# Editing a nanobody against a Streptomyces ABM domain-containing protein

The target was an ABM domain-containing protein from Streptomyces, possibly just one domain of it.

Target sequence: MEEHFVWVTTRRLRPGTLEEFERAWRPATYPQGLLRSYAYWSDDGQEVTGVSFWTSREACDAWRGSEPEAQRRAAMAPYVVEEREGFYRGRELAAPQR

The binder was a nanobody (VHH) of 121 residues.

Starting sequence: EVQLVESGGGLVQPGGSLTLSCAASGFTVRNNIMAWYRQAPGKKRELVAGIFPNGALLYADSVKGRFTISRDNAKNSVYLQMNSLRAEDTAVYYCAASVYYGGNNIRYYYWGQGTLVTVSS

Co-folded model of the target and the binder:
Amino acid sequence: MEEHFVWVTTRRLRPGTLEEFERAWRPATYPQGLLRSYAYWSDDGQEVTGVSFWTSREACDAWRGSEPEAQRRAAMAPYVVEEREGFYRGRELAAPQR
Amino acid sequence: EVQLVESGGGLVQPGGSLTLSCAASGFTVRNNIMAWYRQAPGKKRELVAGIFPNGALLYADSVKGRFTISRDNAKNSVYLQMNSLRAEDTAVYYCAASVYYGGNNIRYYYWGQGTLVTVSS
Repeated sequence: MEEHFVWVTTRRLRPGTLEEFERAWRPATYPQGLLRSYAYWSDDGQEVTGVSFWTSREACDAWRGSEPEAQRRAAMAPYVVEEREGFYRGRELAAPQR
Repeated sequence: EVQLVESGGGLVQPGGSLTLSCAASGFTVRNNIMAWYRQAPGKKRELVAGIFPNGALLYADSVKGRFTISRDNAKNSVYLQMNSLRAEDTAVYYCAASVYYGGNNIRYYYWGQGTLVTVSS
């Protein structure tokens, strides 16, 4: 059960813009050190949470400060009202077998 | 209360120049991400230029070498110098701010009203 560095973002979207946001959100390439990522949407499509697992804080910080990430954030901005972020240590838990 | 007020738009011939200004209130420009976006009829709003708190700059490929973003912290203002204007630069230009409120770890996105730039013979 290996722990990883975890970066979490939650964004509230302008109403009716989920499709536009998702197209802007989708990365063109996967950064070095990214292990897994997940996205969650609220039922009304107005809140999106992204969770990414990284080999290290340093790898995540390098990506967060990169030009490709800056371009991605700029492309998302027209659709976002507010956002929060957090940094954690975490691991995936095995699902119970049936 | 946060406000962004753009000015400086107008009609200009191809090859001409304009300077757009954005006066900000309710937050400090130096400490936040500031940007110019534009939207042409029937097109999506797109990034033109951005300036980060640390002074890093970001430009759309279509404007590199022709446009310059800058800020004046004393006037709490951001500028877009537009040179060598082309017909395809015709759009409404919006000042935008990504403002971080550390007390709640929340970032809000604010937009000005827009200023029209028309490049035509």

Numbering runs sequentially along each chain and follows no antibody scheme. All structures were predicted, and every verdict on binding was computed from them rather than measured.

The site on the target comprised a helical stretch from E67 to Y79, a loop residue at V80, and a glutamate-rich strand from V81 to E85. At the start, binder framework residues Y37, L47 and W111 covered the patch formed by target A74, A77 and P78. The binder's CDR2 loop met the earlier part of the helical stretch, while CDR3 ran beside the strand and formed backbone hydrogen bonds with it. Each candidate was built from and compared with the baseline, the best design up to that point.

## N54D and N104E

Neither binder N54 in CDR2 nor N104 in CDR3 had a consistent target contact. When both were modeled as acids, the complex was stabilized, and this candidate became the baseline.

D54 remained free of contacts and E104 only grazed target R84. Elsewhere, binder R45 gained packing on target P78, and I106 on target E82. Attraction between E104 and the arginine may have helped, but neither edit was tested alone.

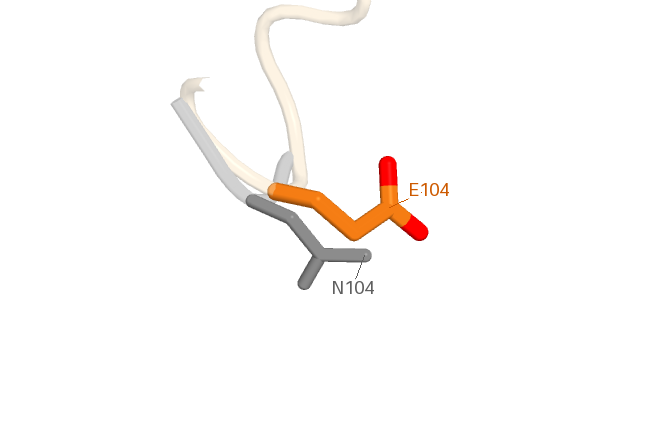
Binder edit N104E, with the old side chain gray and the new one orange; target residues, blue in close-ups, are too distant to be drawn here. Only one of the repeated predictions is pictured each time, with dashes for its possible hydrogen bonds; the text counts only contacts that most of the models share.

## I106L, R107P and Y109R

In CDR3, I106 rested on target E82 and R84, R107 paired its backbone with target E83, and Y109 lay against target A77, V80 and E83. The edited nanobody was predicted to associate far less readily than the baseline.

No reliable binding arrangement emerged. Proline lacks the amide hydrogen used in strand pairing, and arginine is a poor substitute for a ring on a largely nonpolar patch, so either could have contributed.

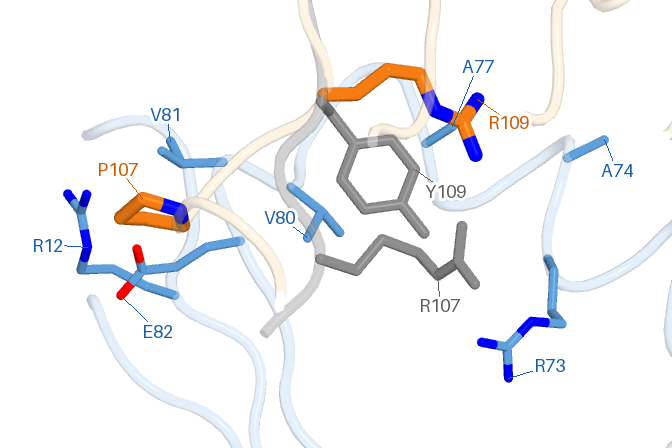
Y109R and R107P, overlaid on the baseline pose near target R73, A77, V80, V81 and E82.

## L58V and I106D

Binder L58 in CDR2 packed against target E67, A70 and Q71, while I106 touched target E82 and R84. With valine and aspartate in their places, the target was expected to be held far more weakly.

The binder could not be placed with certainty. Valine may have been too short to reach the helix, and aspartate may have been repelled by target E82.

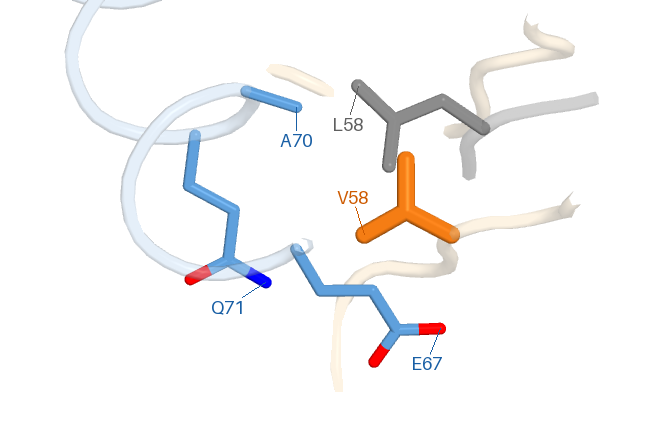
L58V beside target E67, A70 and Q71.

## L58D, N105D and Y108L

Besides L58 on the helix, this candidate changed binder N105, hydrogen-bonded to the backbone of target E85, and Y108, which packed and hydrogen-bonded with target E82. In prediction, it looked like a far worse binder than the baseline.

Its position was too uncertain to assign contacts. Repulsion was a plausible cause, since both new aspartates replaced neighbors of target glutamates.

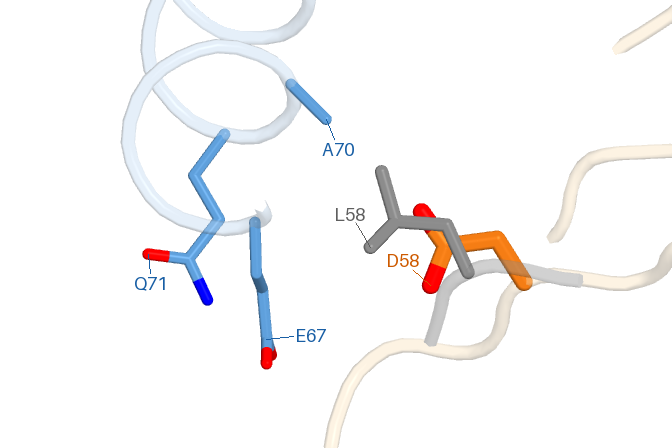
L58D with target E67, A70 and Q71.

## L58R and N105Y

Binder L58, lying across target E67, A70 and Q71, became arginine, and N105, the partner of target E85, became tyrosine. Predicted affinity diminished relative to the baseline.

R58 formed a salt bridge with target E67 and a hydrogen bond to the backbone of target A70. Y105 paired with the backbone of target E85 and packed on that residue and target F87. However, binder I106 lost its packing and Y108 its hydrogen bond with target E82. The new contacts apparently did not repay those losses and the missing leucine packing.

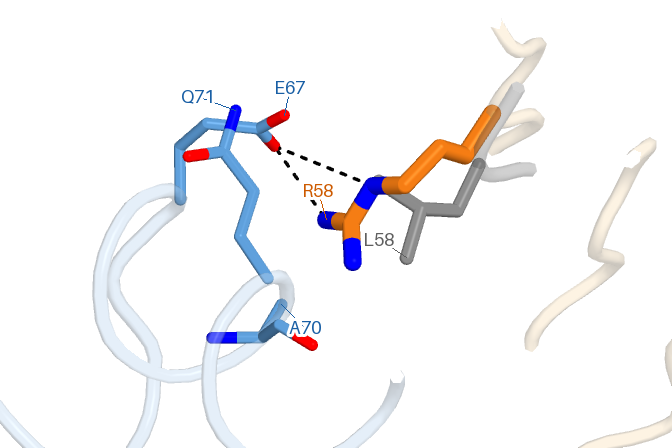
L58R next to target E67, A70 and Q71.

## I106L and R107A

Binder I106 sat on target E82 and R84. R107 packed and paired backbones with target E83, close to the like charge of target R73. When the two edits were modeled, the stability of the complex was essentially unaffected, and the baseline stayed.

L106 kept the same partners, and A107 kept the backbone bond without the packing. This suggested that the side chain at 107 was dispensable, and that I106L was an unlikely cause of the large drop seen with R107P and Y109R.

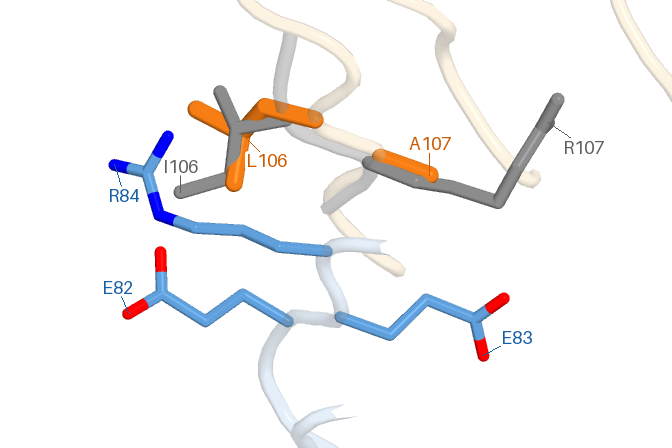
R107A and I106L along target E82, E83 and R84.

## S98V and Y108R

In CDR3, S98 had no lasting target contact, whereas Y108 packed and hydrogen-bonded with target E82. The variant was predicted to associate more readily than the baseline, and both edits were carried forward.

R108 kept the packing and formed a salt bridge with target E82. Target E85 also gained a backbone pairing with binder N105 and a salt bridge with binder R107. A positive charge probably suited this acidic strand, although V98, still without a contact, could have helped indirectly.

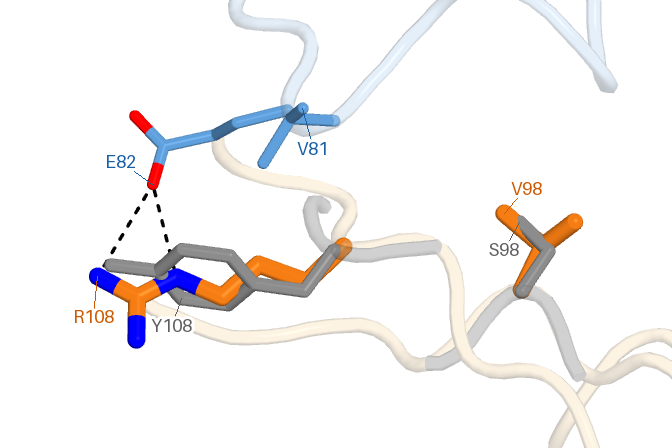
Y108R and S98V, with target V81 and E82.

## T28S and E104L

Neither T28 in CDR1 nor E104 in CDR3 steadily touched the target in this baseline. With these edits, the target was expected to be held about equally tightly, so they were not kept.

The new residues made no steady contacts either, which suggested that the charge at binder position 104 mattered little here.

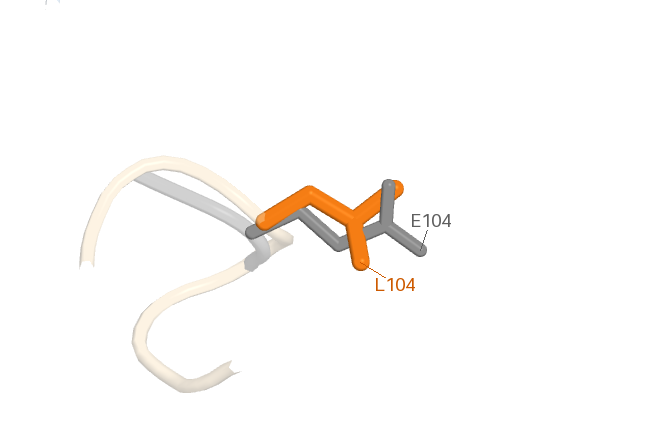
E104L, with no target residue near enough to draw.

## N31L and A56S

N31 in CDR1 and A56 in CDR2 also lacked regular partners on the target. The modeled variant looked like neither a better nor a worse binder, and the baseline stood.

Neither replacement engaged the target. A hydrogen bond from the backbone of binder Y59 to target Q71 disappeared at no evident cost.

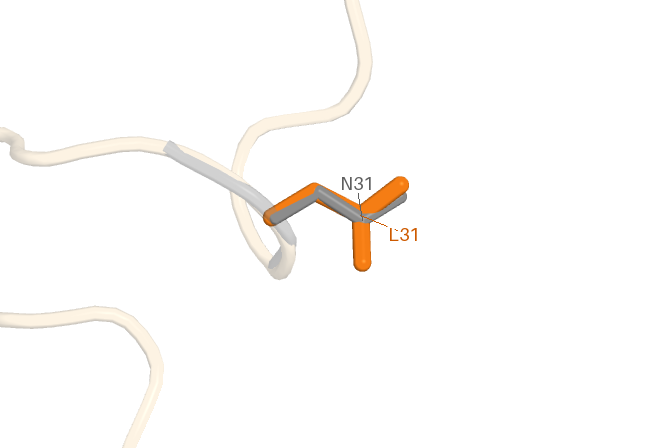
N31L, with no target residue within drawing range.

## N105D and Y109L

Binder N105 paired with the backbone of target E85. Y109 packed on target A77, V80, V81 and E83, and its side chain hydrogen-bonded to the last of these. With the edits, computed affinity fell below that of the baseline.

Both positions kept their backbone bonds, but L109 packed only on target A77 and V80. The smaller footprint may explain the decline, as may the new acid beside target E85.

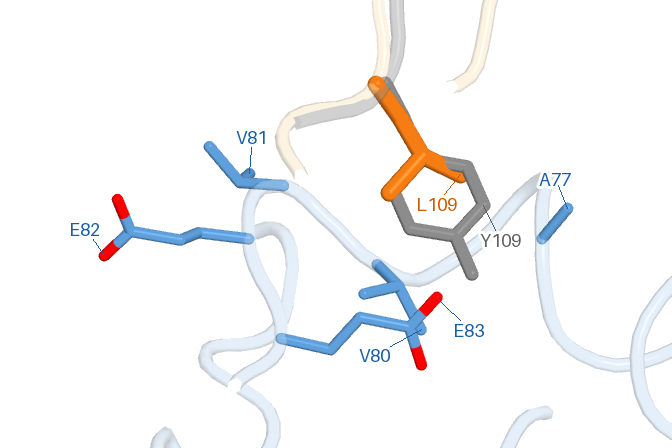
Y109L among target A77, V80, V81, E82 and E83.

## L58Y and Y109V

This candidate enlarged binder L58, on target E67, A70 and Q71, and shrank Y109, which spanned the target's helix and strand. When it was modeled, the complex was greatly destabilized.

Y58 merely brushed target E67 and Q71, and V109 retained only its backbone bond to target V81. Losing close packing in two places at once probably accounted for the size of the drop.

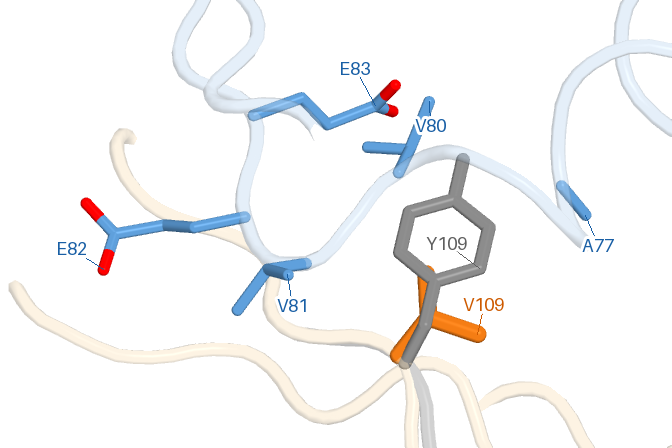
Y109V with target A77, V80, V81, E82 and E83.

## L58P, R108H and Y109K

Binder L58 lay on the target helix, R108 formed a salt bridge with target E82, and Y109 covered the patch around target V80. The variant was predicted to associate much less readily than the baseline.

No trustworthy placement was found, so the cause was unclear. Proline may have distorted CDR2, a mostly neutral histidine would weaken the charge pairing, and lysine offered no flat ring for packing.

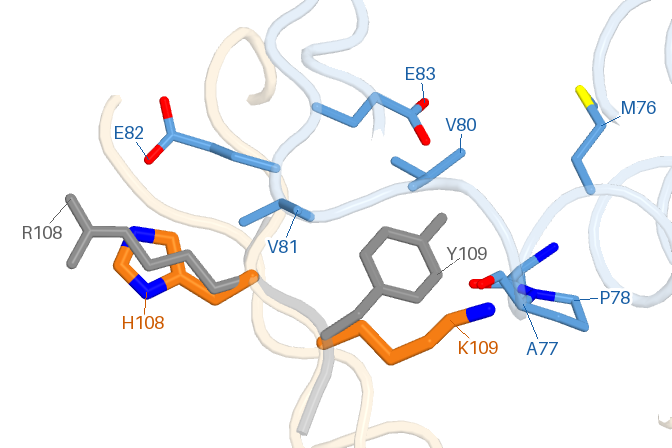
Y109K and R108H, overlaid on the baseline pose near target A77, P78, V80, E82 and E83.

## M34V, F52Y and G102P

M34 in CDR1 and G102 in CDR3 had no persistent contacts, and F52 in CDR2 only skimmed target A70. With all three edits, the target was expected to be held more tightly, and the candidate became the baseline.

Y52 lightly touched target A70 and R73, while V34 and P102 gained no partners. Binder K64 gained a salt bridge with target E67, but R107 lost one with target E83, and R108 lost its packing on target E82. These mixed changes did not explain the gain. Proline may have stiffened CDR3, though its effect was not isolated.

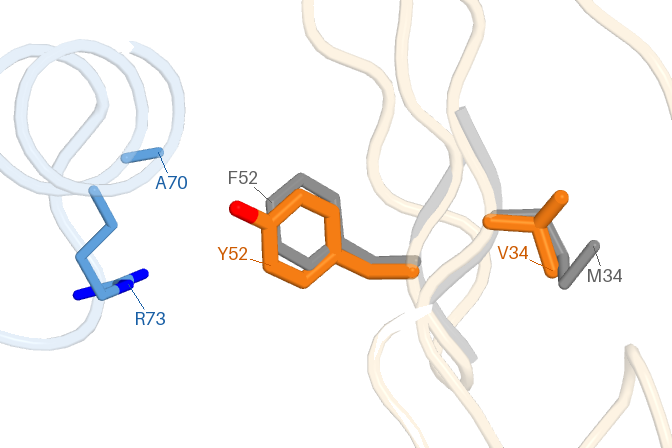
F52Y and M34V, with target A70 and R73.

## L58Y and Y109N

Binder L58 still rested on target E67, A70 and Q71, and Y109 on target A77, V80, V81 and E83. In the model, this variant looked like a much worse binder than the baseline.

Y58 packed and hydrogen-bonded with target Q71 alone. N109 hydrogen-bonded to the target backbone at A77, V80 and V81 but supplied no packing, and binder R45, Y59 and K64 lost contacts. The added hydrogen bonds seemed unable to replace buried nonpolar surface.

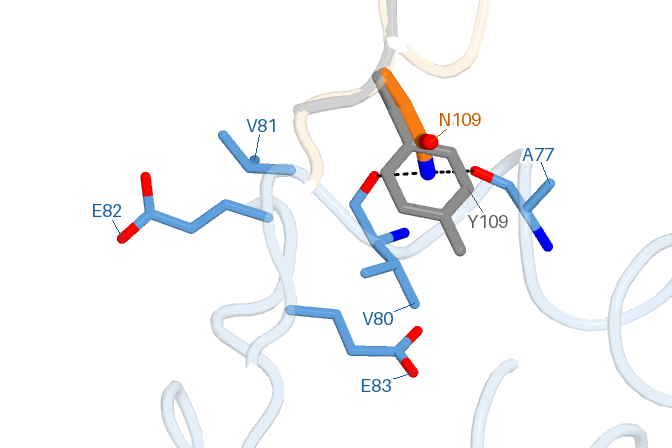
Y109N beside target A77, V80, V81, E82 and E83.

## Y52Q and A56S

In CDR2, Y52 made glancing contact with target A70 and R73, and A56 had no steady partner. Predicted affinity was retained, and the baseline was left unchanged.

Q52 just reached target A70, while S56 found no contact, so a ring at 52 appeared unnecessary. The salt bridge between binder K64 and target E67 was lost without a clear penalty.

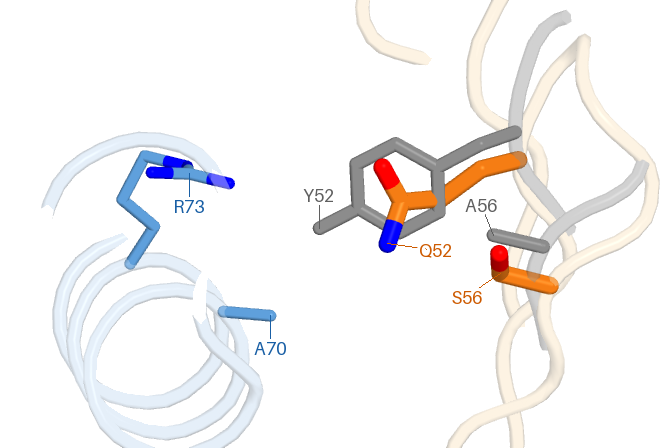
Y52Q and A56S, with target A70 and R73.

## L58H and N105Q

Binder L58 packed on target E67, A70 and Q71, and N105 hydrogen-bonded to the backbone of target E85. When the edits were modeled, the complex was destabilized.

H58 exchanged the packing for a hydrogen bond to target E67, while Q105 lost its bond and only grazed target R84. As with arginine, a polar contact at 58 seemed a poor trade for leucine's fit, though the edit at 105 may have shared the blame.

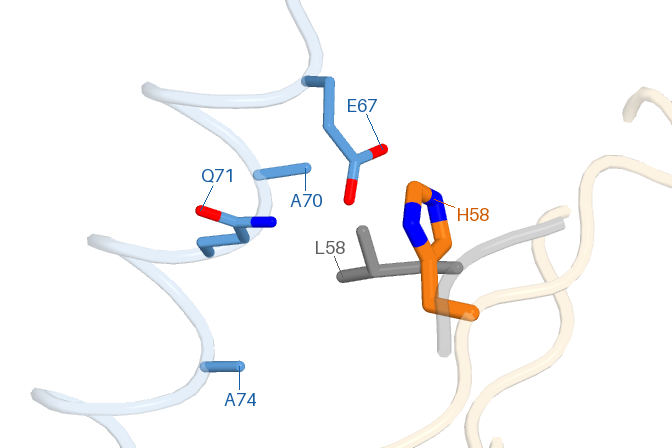
L58H near target E67, A70, Q71 and A74.

## E104D and Y109F

Binder E104 lightly touched target R84, while Y109 combined broad packing with a hydrogen bond to target E83. The variant was predicted to associate about as readily as the baseline and was not adopted.

D104 kept the light touch. F109 lost the side-chain hydrogen bond but packed on target A77 and V80 through E83. Given the declines in candidates with nonaromatic residues here, the ring probably mattered more than its hydroxyl.

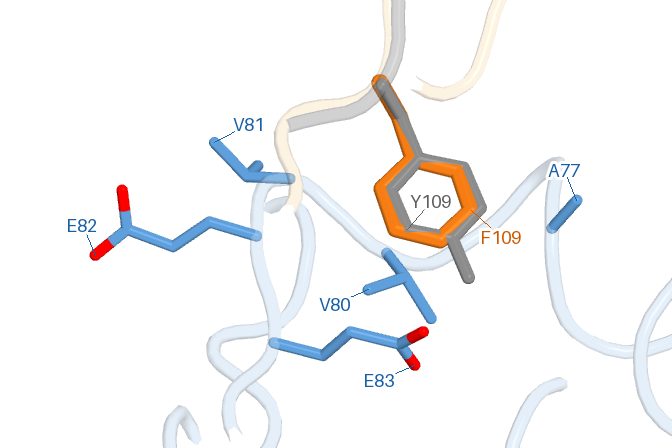
Y109F against target A77, V80, V81, E82 and E83.

## The resulting design

The best design carried M34V, F52Y, N54D, S98V, G102P, N104E and Y108R. It was predicted to bind far better than the starting nanobody, and its interface was modeled with confidence.

Final sequence: EVQLVESGGGLVQPGGSLTLSCAASGFTVRNNIVAWYRQAPGKKRELVAGIYPDGALLYADSVKGRFTISRDNAKNSVYLQMNSLRAEDTAVYYCAAVVYYPGENIRRYYWGQGTLVTVSS

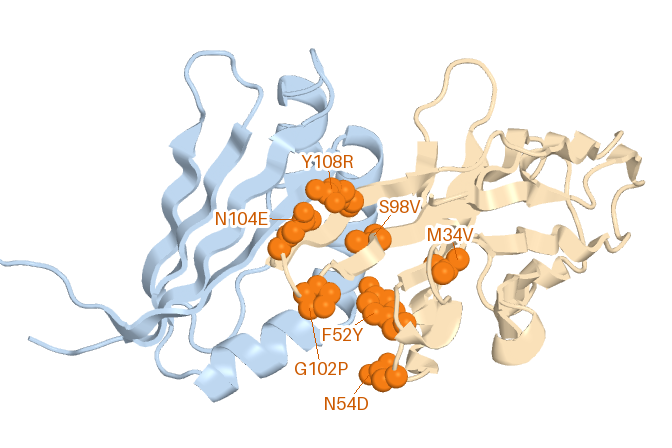
The whole final complex, with the target pale blue, the binder pale orange and side chains that differ from the start as orange spheres.

## What this target wants from a binder

The predictions favored leucine at binder position 58, against target E67, A70 and Q71, and an aromatic ring at 109, either tyrosine or phenylalanine, where the target's helix gave way to its strand. Binder Y37, R45, L47 and W111 covered target A74, A77 and P78, but were never varied.

Along the acidic strand, the predictions favored intact CDR3 backbone pairing, isoleucine or leucine at 106, and arginine at 108 facing target E82. Binder position 107 tolerated alanine, and positions 28, 31, 52, 56 and 104 also accepted substitutions.

Because edits always came in groups, these preferences remained inferences. The predictions argued against acids next to the target's glutamates, proline within the paired stretch of CDR3, and giving up snug packing at 58 or 109 for an extra polar contact.